# A helical minibinder against an Xcc1710-like domain

A phenylalanine on a surface loop marks this site on the Xcc1710-like domain-containing protein. Around it lie a loop glutamine, a helix with a largely nonpolar face, a short strand and a patch of charged side chains. The binder is a 64-residue miniprotein that lays two helices across this surface.

Target: MDLSLDRPGSYLFVRRVGAHGITVVDRELTASFLLSPERAIENWPVTASNQLDASHVDAILELQPEVVLLGTGERQVFPAPAFMAGLLRKGVGVEVMDNAAAARTYDLLAGENRRVVAAFILPAR

Starting binder: SKEEARRRFERELASLLENIKQFREIIEAAEGTGDGTEEEIELVTEIFAKSLEEIVARYRREQQ

Predicted structure:
Amino acid sequence: MDLSLDRPGSYLFVRRVGAHGITVVDRELTASFLLSPERAIENWPVTASNQLDASHVDAILELQPEVVLLGTGERQVFPAPAFMAGLLRKGVGVEVMDNAAAARTYDLLAGENRRVVAAFILPAR
Amino acid sequence: SKEEARRRFERELASLLENIKQFREIIEAAEGTGDGTEEEIELVTEIFAKSLEEIVARYRREQQ
């Protein structure tokens, strides 16, 4: 099965979440990444929520989100307010949760044809 | 199902409350901060409001 060609509803979805890897359709990604229904931006240079600051906002905005789901790993870790404020100044909502919850919410919203972006943080190897 | 929707809503609300708790801890640790911190506090309060709105909207859509 070619996962890109077999995607339900023509969007990228999360199949499985682990501590060190997340499967999008049929590809396992082991570094942090940004995910929209149309594409993924791999190798996002963030390995923990406490590293986030205002400089990490632009890459997320390139995916033109209505709402951002920030998956902070196996545990929910609220990031610096400057990161959160950077998204709000652009009118973008942000929800912070662990990666499993972010994946479930992302699949729901993407399946509803929403402009959702999930930012998944995976720890450095 | 309506039961799954209710449980998702409850998990998402609990997650929002945990975020508020952690934000309060961040503010407490940053005691005595300057103007940028005050602006950021105000903006984060707006983020929590937006998060709650999205959580409620998802629940309502699943009820329809």

All structures and effects on binding described here are computed, not measured. Residues numbered up to 64 below belong to the binder, and those from 76 upward to the target. Each variant is made from, and compared with, the best design so far.

## The aromatic loop and the charged flank

The first variant, F23->W, enlarges a ring on binder helix 1 that rests against target F78 and P81. It ranks far worse than the starting design, and no reliable bound arrangement emerges. The space beside the target loop probably suits a phenyl ring but cannot take the larger indole.

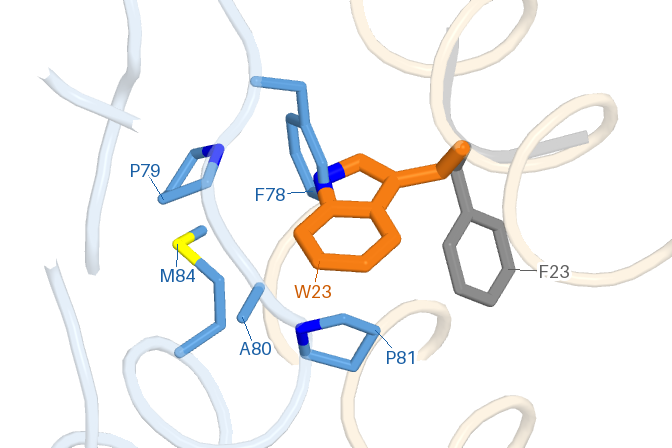
F23->W is overlaid on the earlier pose near target F78, P81 and M84, with the old side chain in gray, the new one in orange and target residues in blue. Here and below, any dashes link polar atoms that lie close in one sampled model; the discussion ignores those that don't recur across predictions.

In E12->N/S51->F/R58->Y, two of the original residues are marginal: E12 grazes target T105, and S51 grazes V94 and E95. R58 forms a salt bridge with target E95 and lies against T105 and L109. The combination is expected to reduce affinity sharply, and the binder cannot be placed with confidence. Losing the charge pair or crowding the strand with phenylalanine could each be responsible.

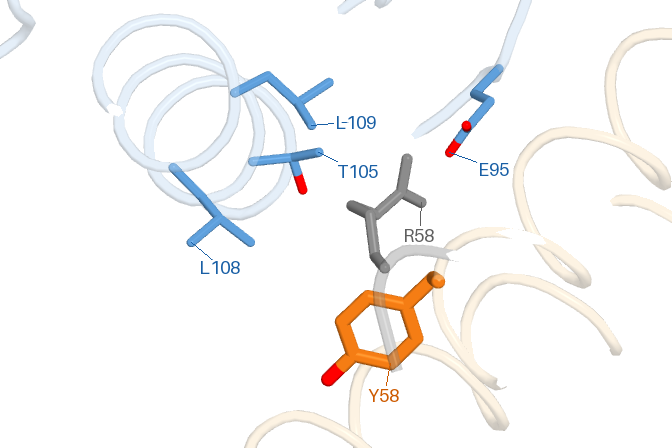
R58->Y is overlaid on the earlier pose beside target E95, T105, L108 and L109.

R58->Q changes only that arginine, the partner of target E95, T105 and L109. This variant also ranks far worse, with no dependable pose. Glutamine is polar but shorter and neutral, which suggests that this flank needs arginine's charge, its reach or both. Losing R58 might therefore be enough to explain the previous result.

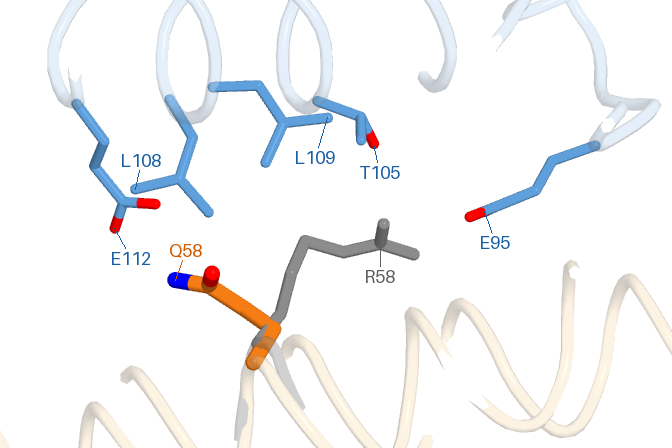
R58->Q is overlaid on the earlier pose among target E95, T105, L109 and E112.

R11->F/N19->Q/F48->A alters both helices. R11 sits near the like charge of target R104, and F48 leans on F78. N19 hydrogen-bonds to target Q76 and the V96 backbone while touching F78 and V96. Predicted affinity falls steeply, and the binding geometry is left uncertain. A longer amide may miss the hydrogen bonds, and alanine may leave a gap beside F78, but neither effect is isolated.

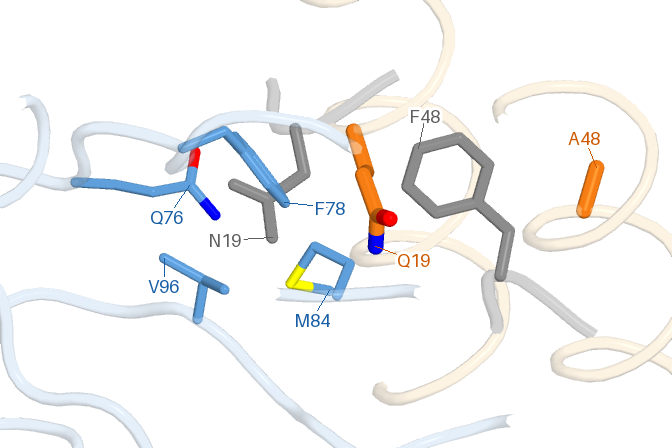
N19->Q and F48->A are shown with target Q76, F78, M84 and V96.

## Along the target helix from P81 to R89

R24->A/I27->V/I47->S shortens three side chains. R24 and I27 have no lasting contact with the target, whereas I47 lies against M84 and L88. The variant ranks better and becomes the best design so far. S47 still touches L88 but no longer reaches M84. A smaller residue may let helix 2 settle more comfortably, although the contacts show no obvious gain and the other two substitutions could contribute.

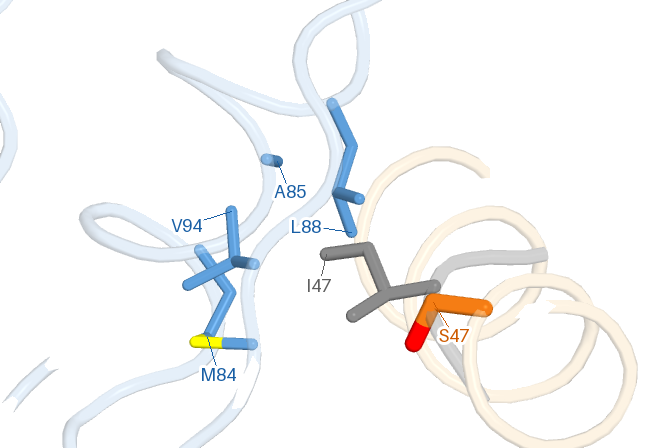
I47->S is shown beside target M84, A85, L88 and V94.

Next comes Q22->I/S47->P/E62->M. Q22 hydrogen-bonds to the backbone of target Q76 and F78 and also packs against F78; S47 touches L88, and E62 only brushes L108. The result ranks far worse, and the binder shifts. I22 meets F78 and M84, P47 meets L88 and G91, and M62 has no steady partner. E12 gains a salt bridge to target R104, but N19 loses its hydrogen bond to Q76. Likely costs are that isoleucine cannot replace glutamine's hydrogen bonds and that proline tends to distort a helix.

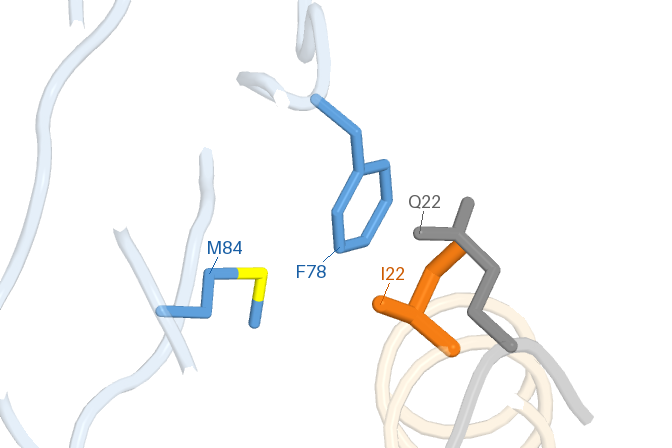
Q22->I is shown near target F78 and M84, with the earlier binder superposed on the variant.

V44->R puts a long, charged side chain where valine nestles among target F78, P81 and M84. It is expected to reduce affinity. The binder adopts another pose, in which R44 makes no consistent target contact, probably because this nonpolar patch offers nothing to compensate a buried charge.

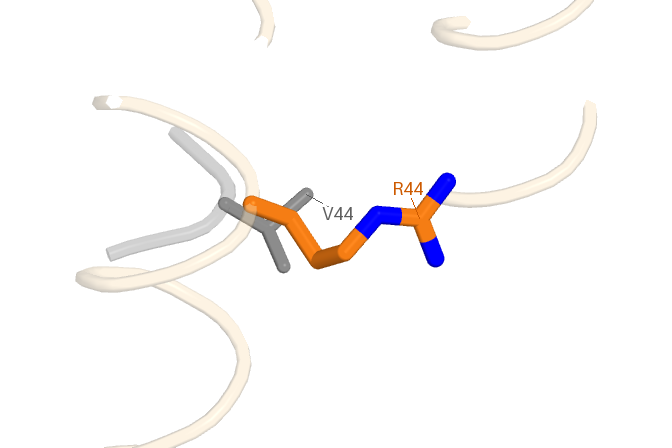
V44->R is shown with the earlier binder superposed on the variant and no target residue near enough to draw.

L43->R/F48->Y/E54->V replaces a leucine lying across target A85, L88 and R89, a ring against F78, and a glutamate paired with R114. It ranks far worse. The binder sits differently, with R43 just reaching K90 and G91, Y48 against E95 and V54 against L108. Placing arginine next to target R89 is a plausible cause, though the added hydroxyl and the lost salt bridge may also matter.

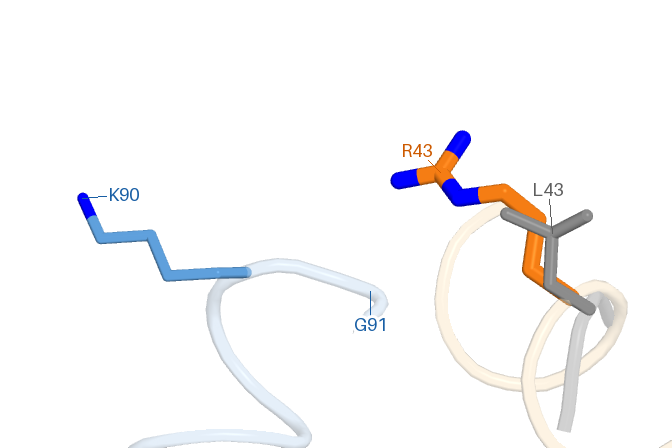
L43->R is shown near target K90 and G91, with the earlier binder superposed on the variant.

## Helix 1 and the rim around P81

R11->K exchanges one positive residue for another near target R104. The ranking is essentially unchanged, so arginine stays. Lysine sits close to the same like charge, which probably leaves the local electrostatics much as they were.

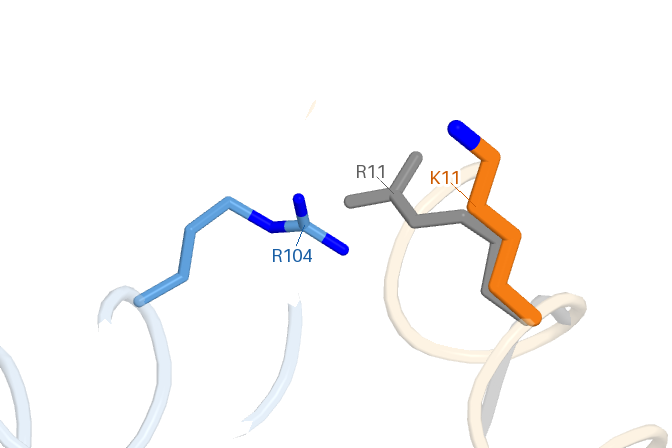
R11->K is shown next to target R104.

N19->W/E39->Q/S51->W removes the asparagine linking target Q76 and V96, neutralizes the salt-bridge partner of R89, and enlarges a serine that skims V94 and E95. A large loss of affinity is predicted. In the rearranged complex, W19 lies against F78, A80, P81 and M84 and hydrogen-bonds to the P79 backbone, W51 reaches F78, and Q39 has no stable contact. The tryptophans seem to find nonpolar surface only by displacing the binder from its original fit.

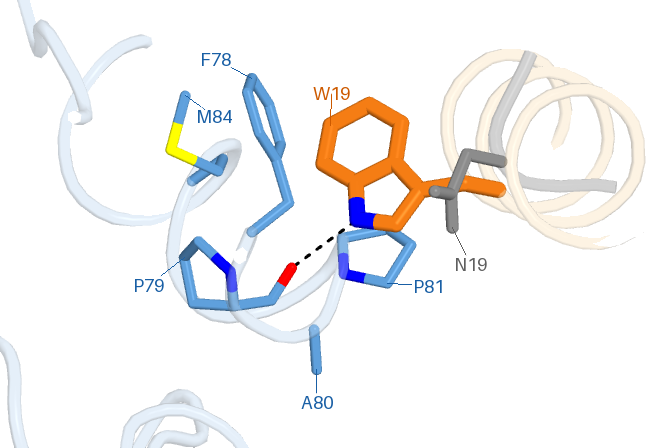
N19->W is shown with target F78, P79, A80, P81 and M84, with the earlier binder superposed on the variant.

G36->V adds a side chain in the binder's connecting loop, where glycine scarcely reaches target P81. This substitution is expected to enhance affinity and is carried forward. V36 now packs against P81, and F23 picks up contact with that proline as V44 loses it. The gain likely comes from covering the nonpolar proline ring with a compact hydrophobic group.

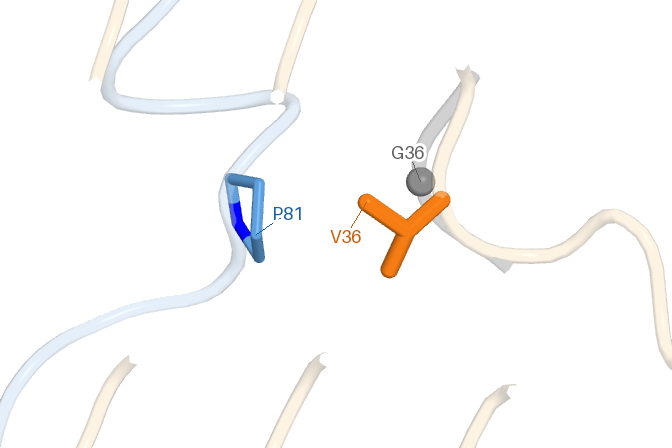
G36->V is shown beside target P81.

R11->Y/E18->L/Q22->V makes helix 1 less polar. R11 neighbors target R104, E18 rests on Q76, and Q22 bonds to the backbone of Q76 and F78. The variant ranks far worse and docks differently. Y11 hydrogen-bonds to the V96 backbone and touches M97, L18 meets F78, and V22 moves to L88. As with isoleucine at position 22, losing the amide may free the helix to slide, although neither variant tests this alone.

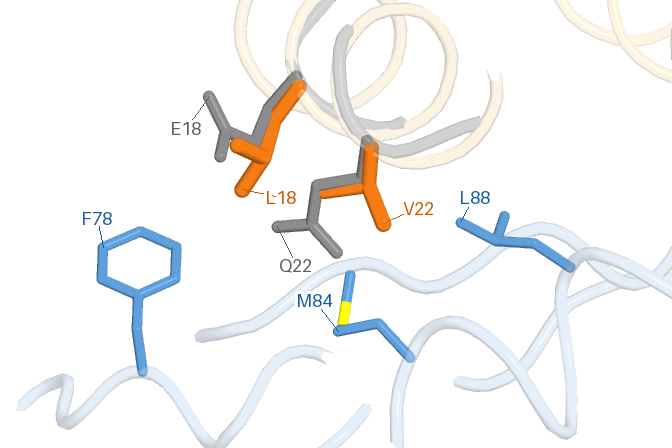
Q22->V and E18->L are shown with target F78, M84 and L88, with the earlier binder superposed on the variant.

N19->W/E39->Q/L43->W again replaces the residues bonded to target Q76, V96 and R89, this time together with the leucine on A85 and L88. It ranks far below the best design so far and yields no trustworthy pose. The substitutions at 19 and 39 recur from an earlier poor variant, making them suspects, but bulk at 43 could add to the cost.

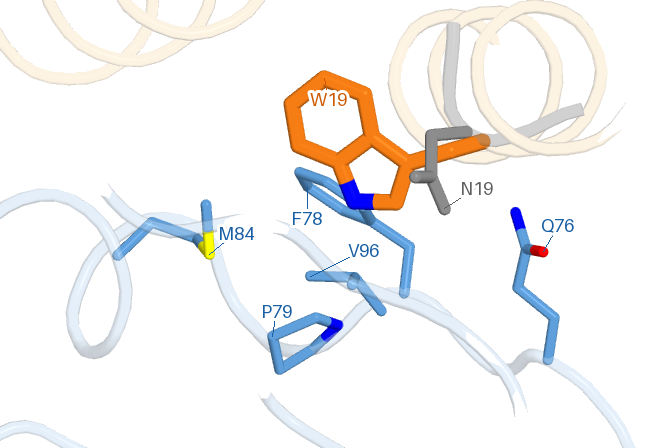
N19->W is overlaid on the earlier pose near target Q76, F78, M84 and V96.

E40->A trims a glutamate that lies along target P81, A82 and A85. Predicted affinity hardly moves, and E40 is retained. Alanine keeps only the P81 contact, while N19 gains packing against Q76. The charge and outer part of this side chain appear to contribute little.

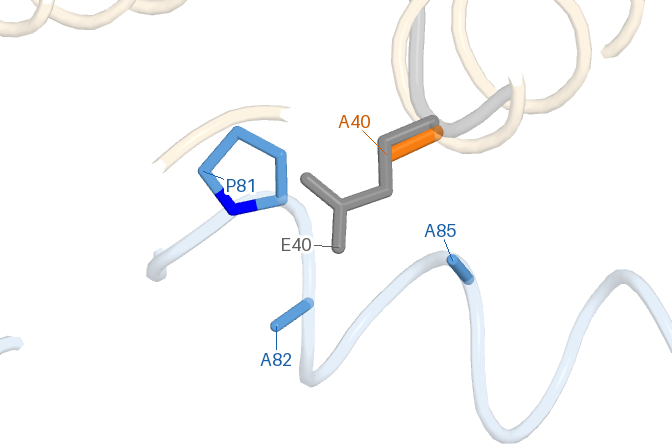
E40->A is shown with target P81, A82 and A85.

## The central patch and its borders

Q22->V/V44->W/S47->L changes the glutamine bonded to the target loop, the valine on F78 and M84, and the serine on L88. The variant ranks far worse, and its placement on the target is unresolved. Added bulk on helix 2 may hold the surfaces apart just as helix 1 loses hydrogen bonds that help align them.

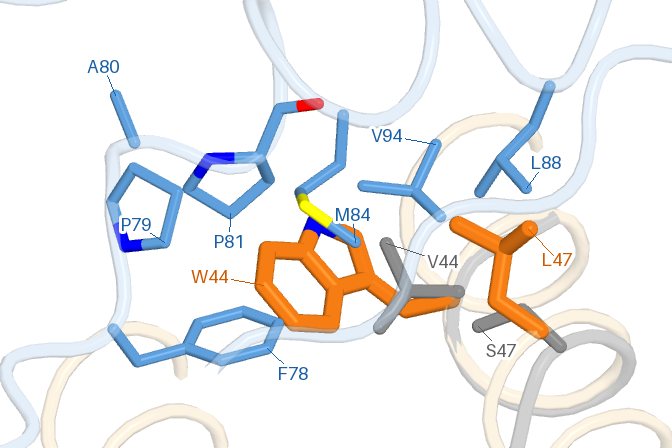
V44->W and S47->L are overlaid on the earlier pose near target F78, P81, M84, L88 and V94.

E12->A removes a glutamate that has no persistent target contact at this stage. It ranks better, giving a new best design so far. A12 does not engage the target either, but R8 now touches L108, S15 gains a hydrogen bond to the V96 backbone, and R58 pairs with E112. The benefit looks indirect, perhaps arising from alanine's strong preference for helices or a small adjustment in how the binder sits.

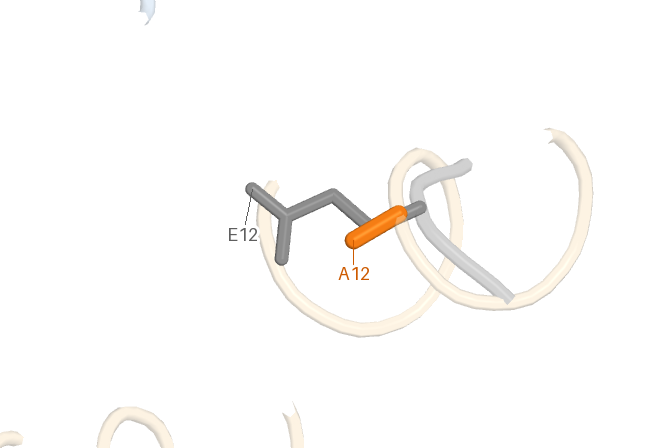
E12->A is shown with no target residue near enough to draw.

V44->Y/S47->W/F48->M reworks the middle of helix 2, where V44 touches target F78 and M84, S47 touches L88, and F48 touches F78. It is expected to reduce affinity greatly. Y44 nevertheless covers F78, P81 and M84, while W47 spans F78, M84, L88 and V94 and hydrogen-bonds to the V94 backbone. Salt bridges also form on the charged flank. However, M48 makes no steady contact, and R8, V36 and E40 lose target L108, P81 and A82, respectively. The new packing apparently cannot make up for the missing F48 ring and the loosened edges.

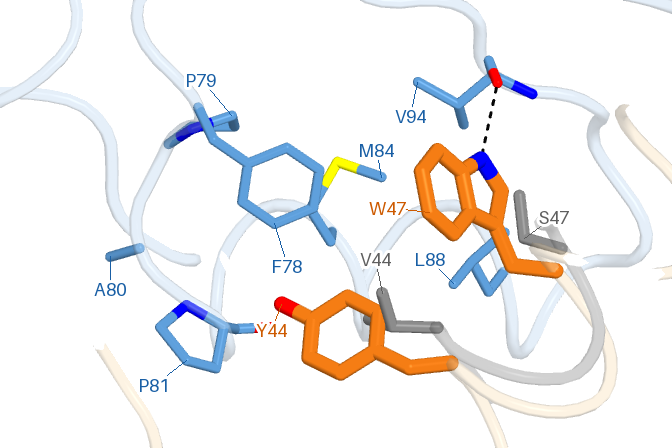
V44->Y and S47->W are shown with target F78, P81, M84, L88 and V94.

R11->E/S15->R/N19->W reverses the charge near target R104 and replaces both small residues that hydrogen-bond to Q76 and the V96 backbone. This combination ranks far worse. E11 only grazes R104, R15 lies against Q76 and M97, and W19 against F78 and M84. Elsewhere, R8 leaves L108, V44 leaves M84, and S51 loses a hydrogen bond to E95. Trading well-placed hydrogen bonds for bulk is the likely penalty.

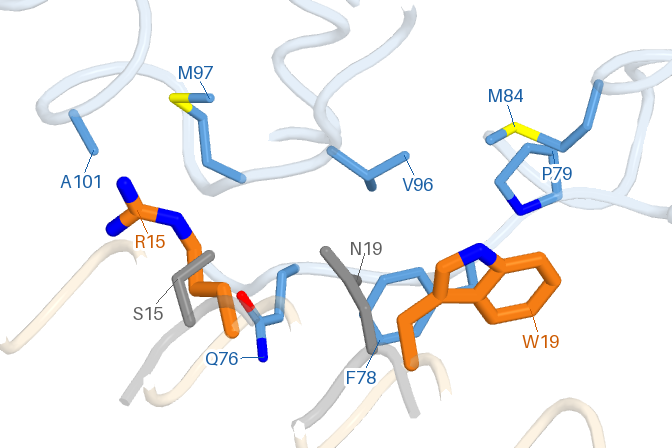
S15->R and N19->W are shown with target Q76, F78, M84, V96 and M97.

L43->E introduces an acid where leucine spans target A85, L88 and R89. The variant ranks worse and is set aside. E43 forms a salt bridge with R89, and E54 and R58 gain bridges to R114 and E95. Yet position 43 no longer covers A85 or L88, and E40, R8 and S51 lose A85, L108 and E95, respectively. Nonpolar coverage of this helix seems worth more than the added charge pairs.

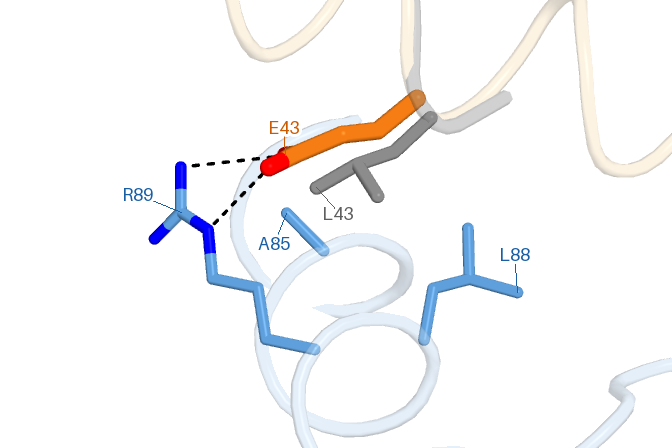
L43->E is shown beside target A85, L88 and R89.

## The whole interface

The best design overall carries E12->A/R24->A/I27->V/G36->V/I47->S. It ranks far better than the start, and its interface is predicted with confidence.

Final binder: SKEEARRRFERALASLLENIKQFAEIVEAAEGTGDVTEEEIELVTESFAKSLEEIVARYRREQQ

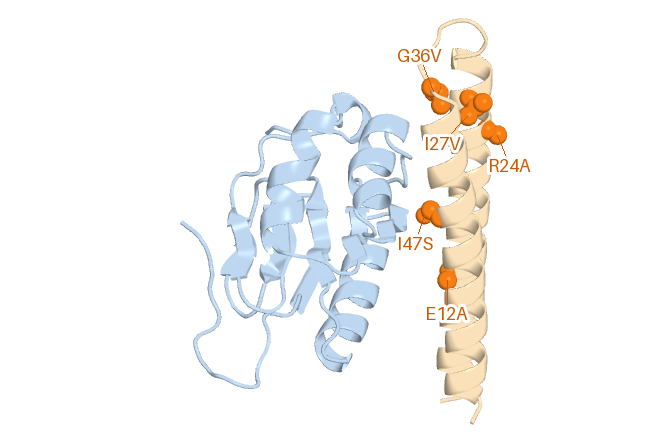
The final complex is shown with the target in pale blue, the binder in pale orange and the side chains that differ from the start as orange spheres.

The predictions favor a close nonpolar fit around target F78 and the adjoining helix: phenylalanines at binder positions 23 and 48, valine at 44, leucine at 43, and a compact hydrophobic residue at 36 to cover P81. Single substitutions support the choices at 23, 36, 43 and 44, while the case for F48 and a small residue at 47 rests on combined changes.

On helix 1, they favor S15, N19 and Q22, neutral polar residues that hydrogen-bond to target Q76 and the backbone of F78 and V96, though this evidence also comes from combinations. The charged flank prefers arginine at 58, within reach of target E95 or E112. Alanine is favored over glutamate at 12, and lysine at 11 or alanine at 40 makes little difference.

The changes to avoid, on these predictions, are tryptophan at 23, charge at 43 or 44, loss of the arginine at 58, and combinations that put bulky residues at 19, 44 or 47 or strip the amide from 22. Extra contacts are not expected to enhance affinity when they displace the packing and hydrogen bonds around the target's F78 loop.